# Mutating a nanobody against an archaeal Toprim domain-containing protein

Target, an archaeal Toprim domain-containing protein (possibly a single domain of it): MIEMRGKGSQKEARLERLKEEIIEYIAGVPDCSAADIVHYLSNERRMRNHGLTTRKVGLFIPRYLSDIIGFKLDNTTGKRLYRVAA

Starting nanobody: DVQLVESGGGLVQAGGSLRLSCAASGFIFKYQAMYWGRQAPGKGREWVSGISFSGSRTAYASSVKGRFTISRDNAKNTLYLQMNNLKPEDTALYYCVKRVRPGGSLDEIDDKNAYWGQGTQVTVSS

Computed backbone of the complex, before any changes:
């Protein structure tokens, strides 16, 4: 394993941290939207590096967290409301 | 309903050890950060230690660092505090703590934004 070298190792650590932050928030605030998640992460000092958007969260969750995170659609808005999968 | 049930307290001589446990239910324990707090006689509640949901990150109050170890078993929904080299000033009611809302630092708890268990008494004789 060569994960402790270069930008690849830093990128992997940041990815794992982002996964943990998203999982923890959704587990504590079920049925939240991508906008709620972005608002939470923007208030955390760890996410000061910018660039996180509702679109990016909406692509991130199915790509990396589909085994852990599911959603239902809000009947009125059609937005995804996330929760930990059973 | 969030339930936090502490156990493992008792009377111990200075220099001794105790292991506290907290059985948790009513929330998804394996995805929530957890904390230990304490309240010494005549004092306010004090943060002692915190642990991330995966266990990969921990934090300790300076007064206990190096002597106390926080850990968790997510399969058993249980939080632990191993307390070594106990001192009379560690005498307190010890609480298992969960934030009402997710996020925040491992190294502090807002008393008003957290669930606290009933506590388990630790008494350290000199």
């Amino acid at each position: 394993m060569i994960e402790m070298r270069g930008k690849g190792s830093q990128k992997e650590a940041r990815l794992e941290r982002l996964k943990e932050e998203i999982i923890e928030y959704i587990a504590g605030v079920p049925d939240c939207s991508a906008a709620d998640i972005v608002h939470y992460l923007s208030n955390e000092r760890r996410m000061r590096n910018h660039g996180l958007t509702t679109r990016k969260v909406g692509l991130f969750i199915p790509r990396y967290l589909s085994d852990i995170i599911g959603f239902k659609l809000d009947n009125t808005t059609g937005k995804r409301l996330y929760r930990v999968a059973a | 309903d969030v339930q936090l049930v502490e156990s493992g307290g008792g009377l111990v001589q200075a220099g001794g050890s105790l292991r506290l446990s907290c059985a948790a239910s009513g929330f998804i324990f394996k995805y929530q950060a957890m904390y230990w707090g304490r309240q010494a006689p005549g004092k306010g509640r004090e943060w002692v230690s915190g642990i991330s949901f995966s266990g990969s990150r921990t934090a300790y109050a300076s007064s206990v660092k190096g002597r106390f170890t926080i850990s968790r078993d997510n399969a058993k929904n249980t939080l632990y505090l191993q307390m070594n080299n106990l001192k009379p000033e560690d005498t307190a009611l010890y609480y298992c703590v969960k934030r009402v809302r997710p996020g925040g630092s491992l190294d502090e708890i807002d008393d008003k934004n957290a669930y606290w268990g009933q506590g388990t008494q630790v008494t350290v004789s000199s």

The site was mostly helical. On the target it took in the stretch from Arg17 to Val29, a second patch from Tyr40 to Arg45, and the hydrophobic Ile68 and Val84.

All structures and binding changes here were computed, and none was checked by measurement. Numbering is sequential along each chain rather than by an antibody scheme. Each mutant was built on and compared with the best design so far, called the template.

## 1. Positions 57 and 103

The first mutant changed arginine 57 to aspartate and glycine 103 to tyrosine. The binder's Arg57, in CDR2, rested against the target's Arg17 despite their shared charge, while Gly103, in CDR3, grazed the target's Glu24, Tyr40 and Glu44. The pair was predicted to compromise affinity. No reliable pose emerged, and the loss could not be assigned to either mutation.

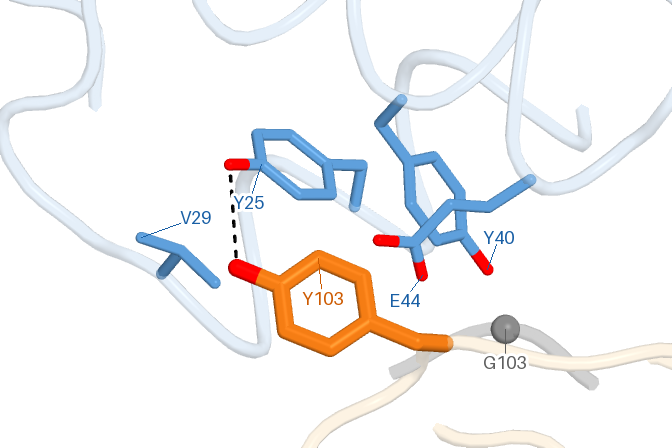
Glycine 103 to tyrosine near the target's Tyr25, Val29, Tyr40 and Glu44, with the old side chain gray, the new one orange and target residues blue. Only one of the repeated predictions is pictured each time, with dashes for its possible hydrogen bonds; the text goes by what most predictions agree on, which may be fewer bonds.

## 2. Position 31

Next came tyrosine 31 to aspartate in CDR1, where the ring lay against the target's Ile23, Ala27, Ile68 and Val84. This impaired predicted binding and left the pose uncertain. A short, charged side chain probably could not cover that nonpolar patch and would be costly to bury there.

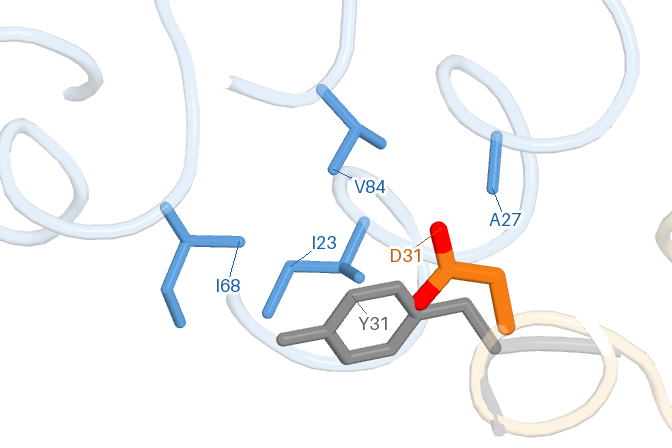
Tyrosine 31 to aspartate, overlaid on the template's pose, with the target's Ile23, Ala27, Ile68 and Val84.

## 3. Position 57

Arginine 57 to lysine kept the positive charge beside the target's Arg17. The variant's computed affinity came out behind the template's, with no dependable binding geometry. Arginines can stack through their flat guanidinium groups, so shape may have mattered more than charge.

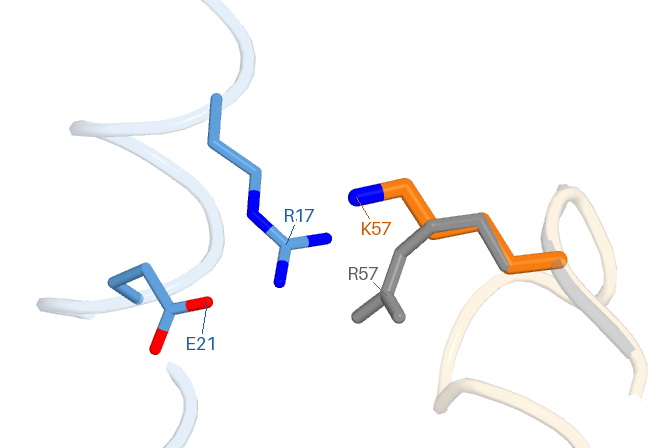
Arginine 57 to lysine, overlaid on the template's pose, with the target's Arg17 and Glu21.

## 4. Position 102

Proline 102 to leucine replaced a CDR3 residue nestled against the target's Glu24, Tyr25, Gly28 and Val29. The mutation compromised predicted affinity, and the complex could not be modelled with confidence. Proline's compact ring likely both fitted this surface and held the loop in shape.

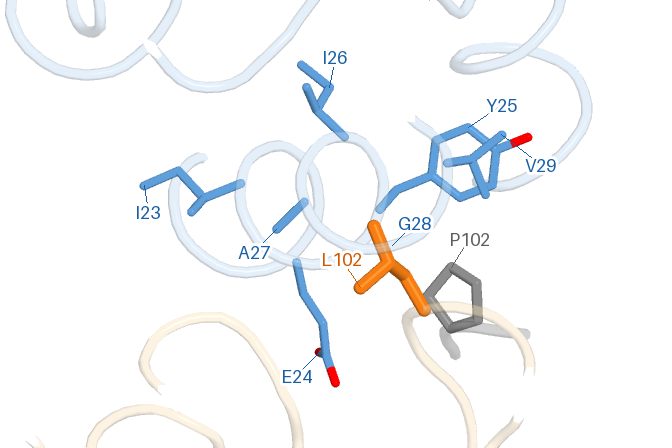
Proline 102 to leucine, overlaid on the template's pose, with target residues Ile23 through Val29.

## 5. Positions 31 and 54

This mutant combined tyrosine 31 to leucine with serine 54 to asparagine. Tyr31 covered the target's nonpolar patch, and Ser54, in CDR2, hydrogen bonded to the target's Glu20. Together they impaired modelled binding and gave no trustworthy pose. Leucine may have covered less of the patch, or asparagine may have misplaced the hydrogen bond.

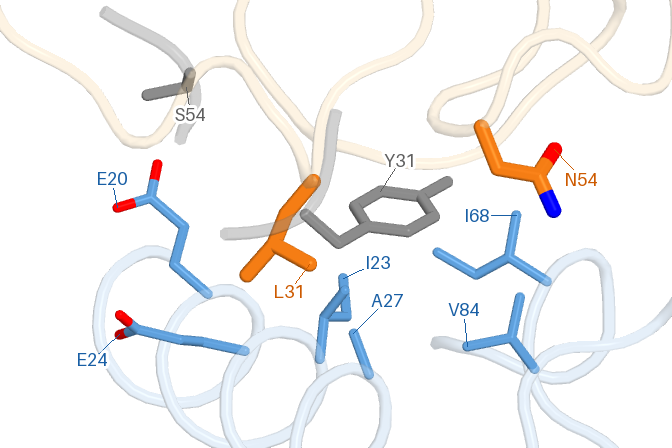
Tyrosine 31 to leucine and serine 54 to asparagine, with the target's Glu20, Ile23, Ile68 and Val84.

## 6. Position 32

Glutamine 32 to leucine removed a CDR1 side chain that hydrogen bonded to the backbone of the target's Glu24. The variant came out ahead in predicted affinity and became the template. Leu32 lay against the target's Glu24 and Ala27, suggesting that covering this part of the helix was worth more than the polar contact.

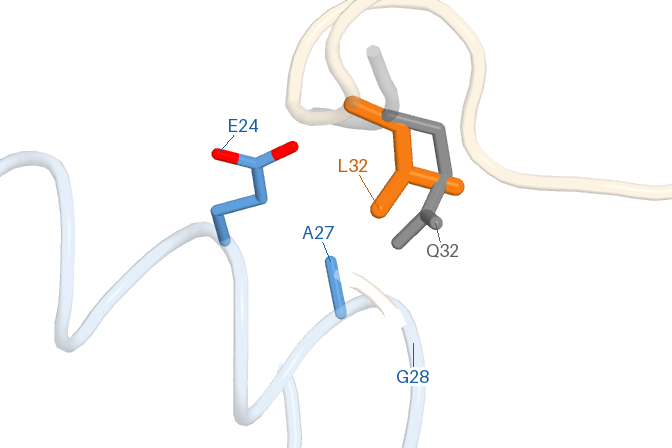
Glutamine 32 to leucine, with the target's Glu24, Ala27 and Gly28.

## 7. Positions 31, 32, 57 and 105

Four mutations came together: tyrosine 31 to methionine, leucine 32 to methionine, arginine 57 to histidine and serine 105 to arginine. The first three positions met the target's nonpolar patch, Glu24 and Ala27, and Arg17, respectively, while Ser105 brushed its Arg45. The set was predicted to compromise affinity severely, and the pose was unresolved. Losing the tyrosine ring or adding positive charge near Arg45 could have contributed, but neither was isolated here.

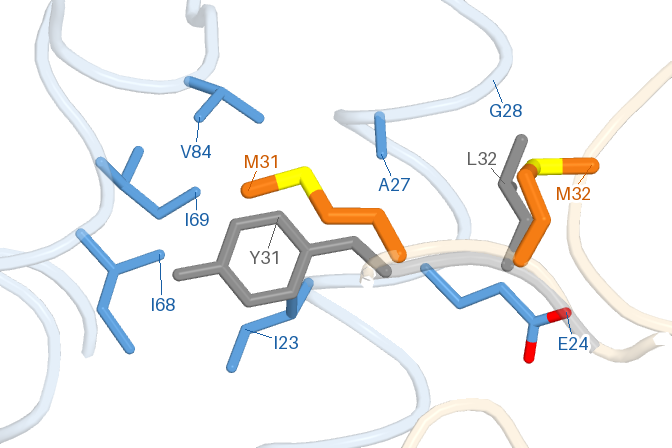
Tyrosine 31 to methionine and leucine 32 to methionine, overlaid on the template's pose, with the target's Ile23, Glu24, Ala27, Ile68 and Val84.

## 8. Position 104

Glycine 104 to leucine added a side chain where CDR3 only skimmed the target's Arg45. In this template it impaired predicted binding. With no reliable pose, there were no contacts to explain why.

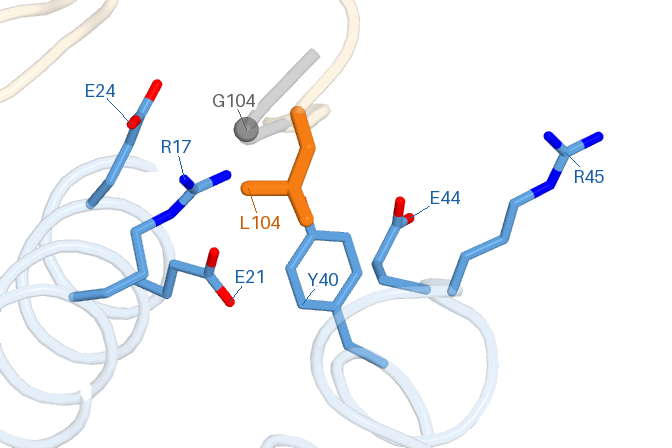
Glycine 104 to leucine, with the target's Glu21, Tyr40, Glu44 and Arg45.

## 9. Position 105

Serine 105 to aspartate put a negative charge at a position lightly touching the target's Arg45. Computed affinity came out about even, and the template stayed. Asp105 did form a salt bridge with Arg45, but an exposed ion pair may only have repaid the cost of shedding water.

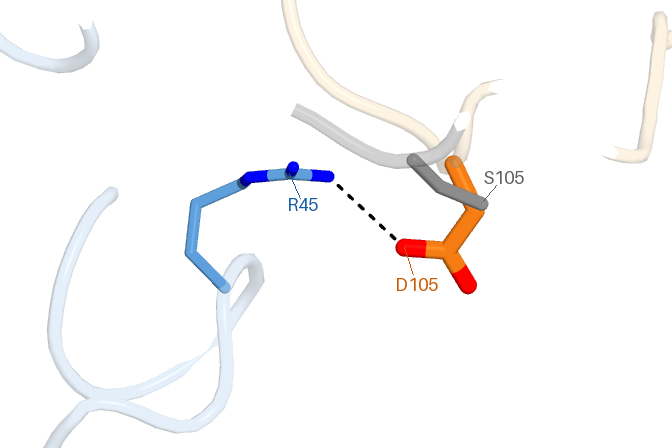
Serine 105 to aspartate, with the target's Arg45.

## 10. Positions 32 and 102

Leucine 32 to isoleucine was paired with proline 102 to histidine. Leu32 contacted the target's Glu24 and Ala27, and Pro102 its Glu24, Tyr25, Gly28 and Val29. The mutations sharply compromised predicted affinity, leaving no credible pose. Mutant 4 made the lost proline a suspect, although isoleucine's different branching could also have hurt.

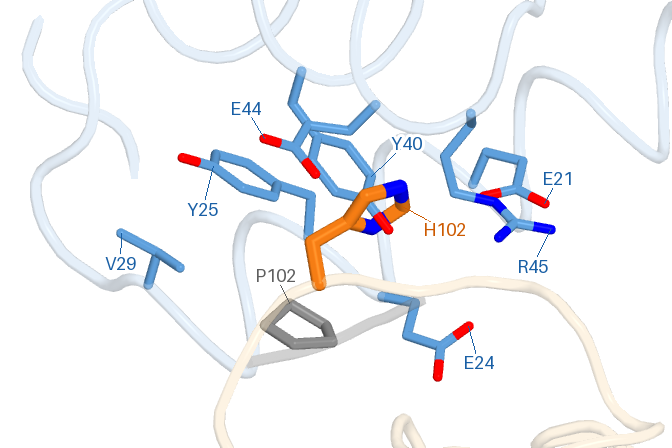
Proline 102 to histidine, overlaid on the template's pose, with the target's Glu24, Tyr25, Val29 and Tyr40.

## 11. Position 33

Alanine 33 to serine altered a CDR1 residue whose backbone hydrogen bonded to the target's Glu24. It greatly improved predicted binding and was carried forward. Ser33 kept the backbone bond and added one from its side chain to the same glutamate. The hydroxyl probably helped satisfy a carboxylate already held close to the binder.

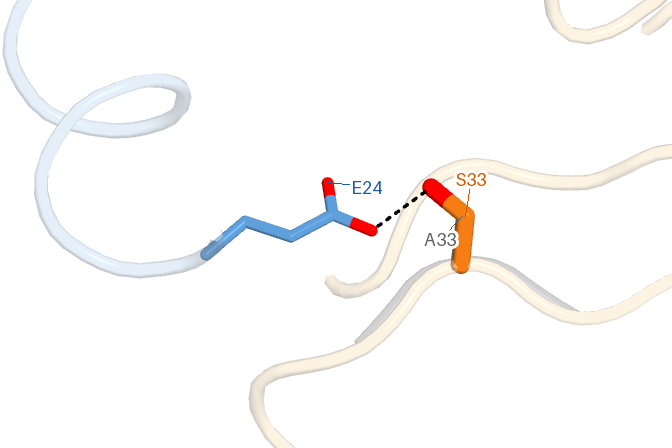
Alanine 33 to serine, with the target's Glu24.

## 12. Positions 56 and 102

This mutant carried serine 56 to glycine and proline 102 to serine. Ser56 had only marginal contact with the target's Glu20, whereas Pro102 sat snugly against its Glu24, Tyr25, Gly28 and Val29. Modelled affinity came out far behind the template's, and the pose was uncertain. Both mutations could have loosened their loops, with serine also giving up proline's nonpolar surface.

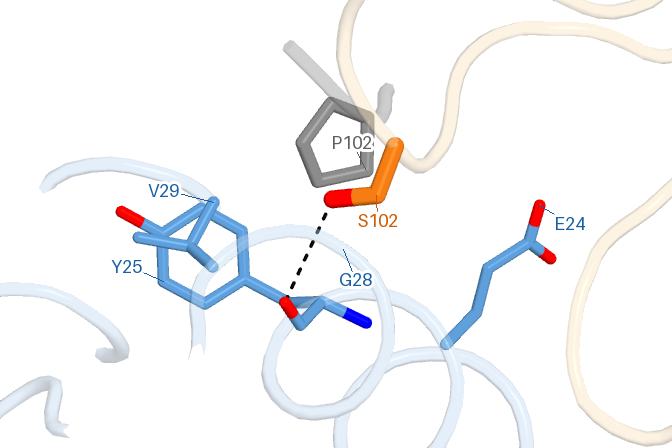
Proline 102 to serine, with the target's Glu24, Tyr25, Gly28 and Val29.

## 13. Position 104

Glycine 104 to leucine was tried on the Ser33 template, where the glycine backbone hydrogen bonded to the target's Arg45. The mutation was predicted to spare affinity, and the template was unchanged. Leu104 settled against the target's Glu21, Tyr40 and Glu44, but the Arg45 bond went, as did one from the binder's Gly103 backbone to Tyr40. Gains and losses may have cancelled. The contrast with mutant 8 suggested that the mutation's effect depended on the rest of the binder.

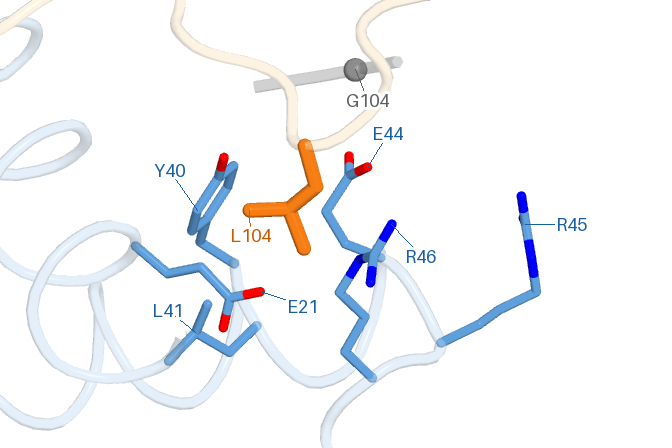
Glycine 104 to leucine, with the target's Glu21, Tyr40, Glu44 and Arg45.

## 14. Positions 55 and 104

Here glycine 55 to serine accompanied glycine 104 to leucine. Gly55, in CDR2, had no lasting target contact, and Gly104 had its backbone bond to the target's Arg45. Together they improved predicted binding, giving a new template.

Leu104 contacted the target's Glu21, Tyr40, Glu44 and Arg45, and its backbone bonded to Glu44, though the Gly103 bond to Tyr40 was again lost. Only Ser55 distinguished this from mutant 13, yet it made no steady contact. Any contribution was presumably indirect, perhaps through loop shape.

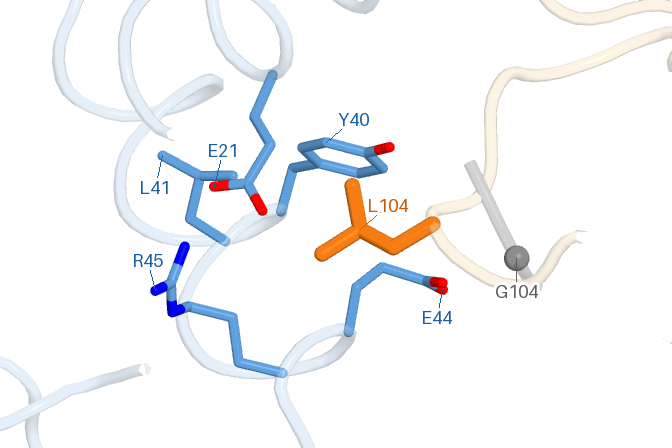
Glycine 104 to leucine, with the target's Glu21, Tyr40, Leu41, Glu44 and Arg45.

## 15. Position 103

Glycine 103 to tryptophan enlarged a residue that grazed the target's Tyr40 and Glu44. The variant came out far behind in computed affinity. Trp103 made a backbone hydrogen bond to Tyr40, but the binder's Leu104 lost its bond to Glu44. The bulky ring probably shifted the loop without finding a pocket.

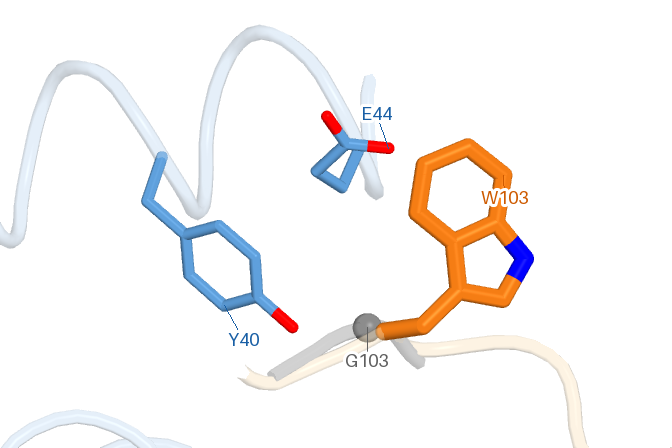
Glycine 103 to tryptophan, with the target's Tyr40 and Glu44.

## 16. Positions 33, 52, 103 and 108

The mutations were serine 33 to asparagine, serine 52 to asparagine, glycine 103 to arginine and glutamate 108 to serine. Ser33 bonded to the target's Glu24, Ser52 skimmed its Glu20, Gly103 brushed its Tyr40 and Glu44, and Glu108 had no steady contact. The set boosted predicted affinity and became the template.

Arg103 lay along Glu44 and formed a salt bridge with it, and Asn52 hydrogen bonded to Glu20. Asn33 kept the backbone bond to Glu24 but traded the side-chain bond for packing, while Ser108 stayed off the target. The binder's Leu32 gained packing against Glu24 and its Leu104 against the target's Leu41, whereas its Ser56 lost a bond to Glu20. A better match to the acidic surface was a plausible reason, but no single mutation could be credited.

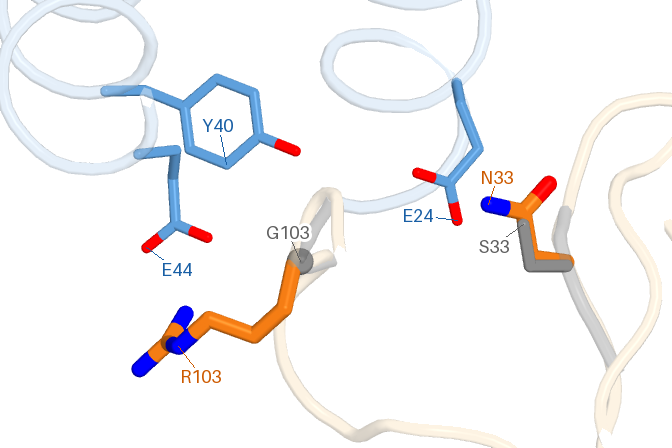
Glycine 103 to arginine and serine 33 to asparagine, with the target's Glu24, Tyr40 and Glu44.

## 17. Positions 30, 33, 100 and 103

This mutant combined lysine 30 to glutamine, asparagine 33 to serine, valine 100 to phenylalanine and arginine 103 to lysine. Lys30 had no steady contact, Asn33 engaged the target's Glu24, Val100 grazed its Gly28, and Arg103 paired with its Glu44. Together they had essentially no effect on predicted binding, so the template stood.

Lys103 kept the salt bridge, Ser33 regained its side-chain bond, and Gln30 and Phe100 added no contact. The binder's Arg101 gained packing on the target's Val29, but Leu32, Pro102 and Leu104 lost packing on the target's Glu24, Val29 and Leu41, respectively. These shifts may have balanced out.

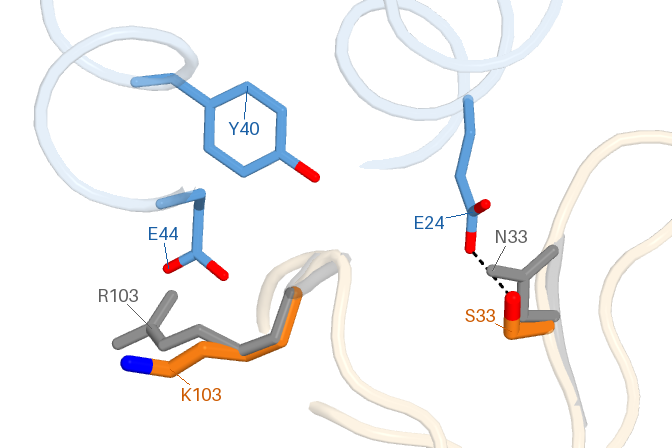
Arginine 103 to lysine and asparagine 33 to serine, with the target's Glu24, Tyr40 and Glu44.

## The best design and what the target wants

Mutant 16 was best overall, with a confidently modelled interface and predicted binding far better than the starting nanobody's. It carried Leu32, Asn33, Asn52, Ser55, Arg103, Leu104 and Ser108.

Final sequence: DVQLVESGGGLVQAGGSLRLSCAASGFIFKYLNMYWGRQAPGKGREWVSGINFSSSRTAYASSVKGRFTISRDNAKNTLYLQMNNLKPEDTALYYCVKRVRPRLSLDSIDDKNAYWGQGTQVTVSS

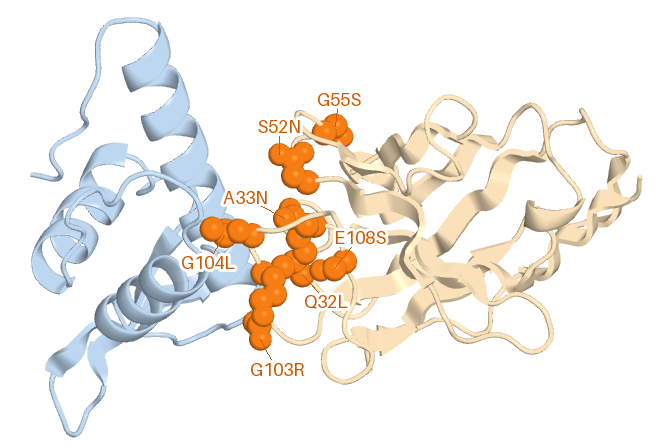
The whole final complex, with the target pale blue, the binder pale orange and side chains that differ from the start as orange spheres.

The predictions favored nonpolar cover for the target's Ile23, Ala27, Ile68 and Val84, supplied by the binder's Ile28, Tyr31, Leu32 and Phe53. For the target's glutamates they favored polar partners: serine or asparagine at binder position 33 for Glu24, Asn52 and Ser54 for Glu20, and arginine or perhaps lysine at 103 for Glu44. Pro102 fitted the surface around the target's Tyr25 and Gly28, with Arg101 bonding to Tyr25. Leucine at 104 could reach the target's Tyr40 and Leu41, but featured in a gain only alongside Ser55.

The predictions argued against a bulky aromatic at binder position 103 and gave no reward for a salt bridge from 105. They also disfavored replacing Tyr31, Pro102 or Arg57, even though Arg57 faced a like charge: every mutant that altered one of these fell behind.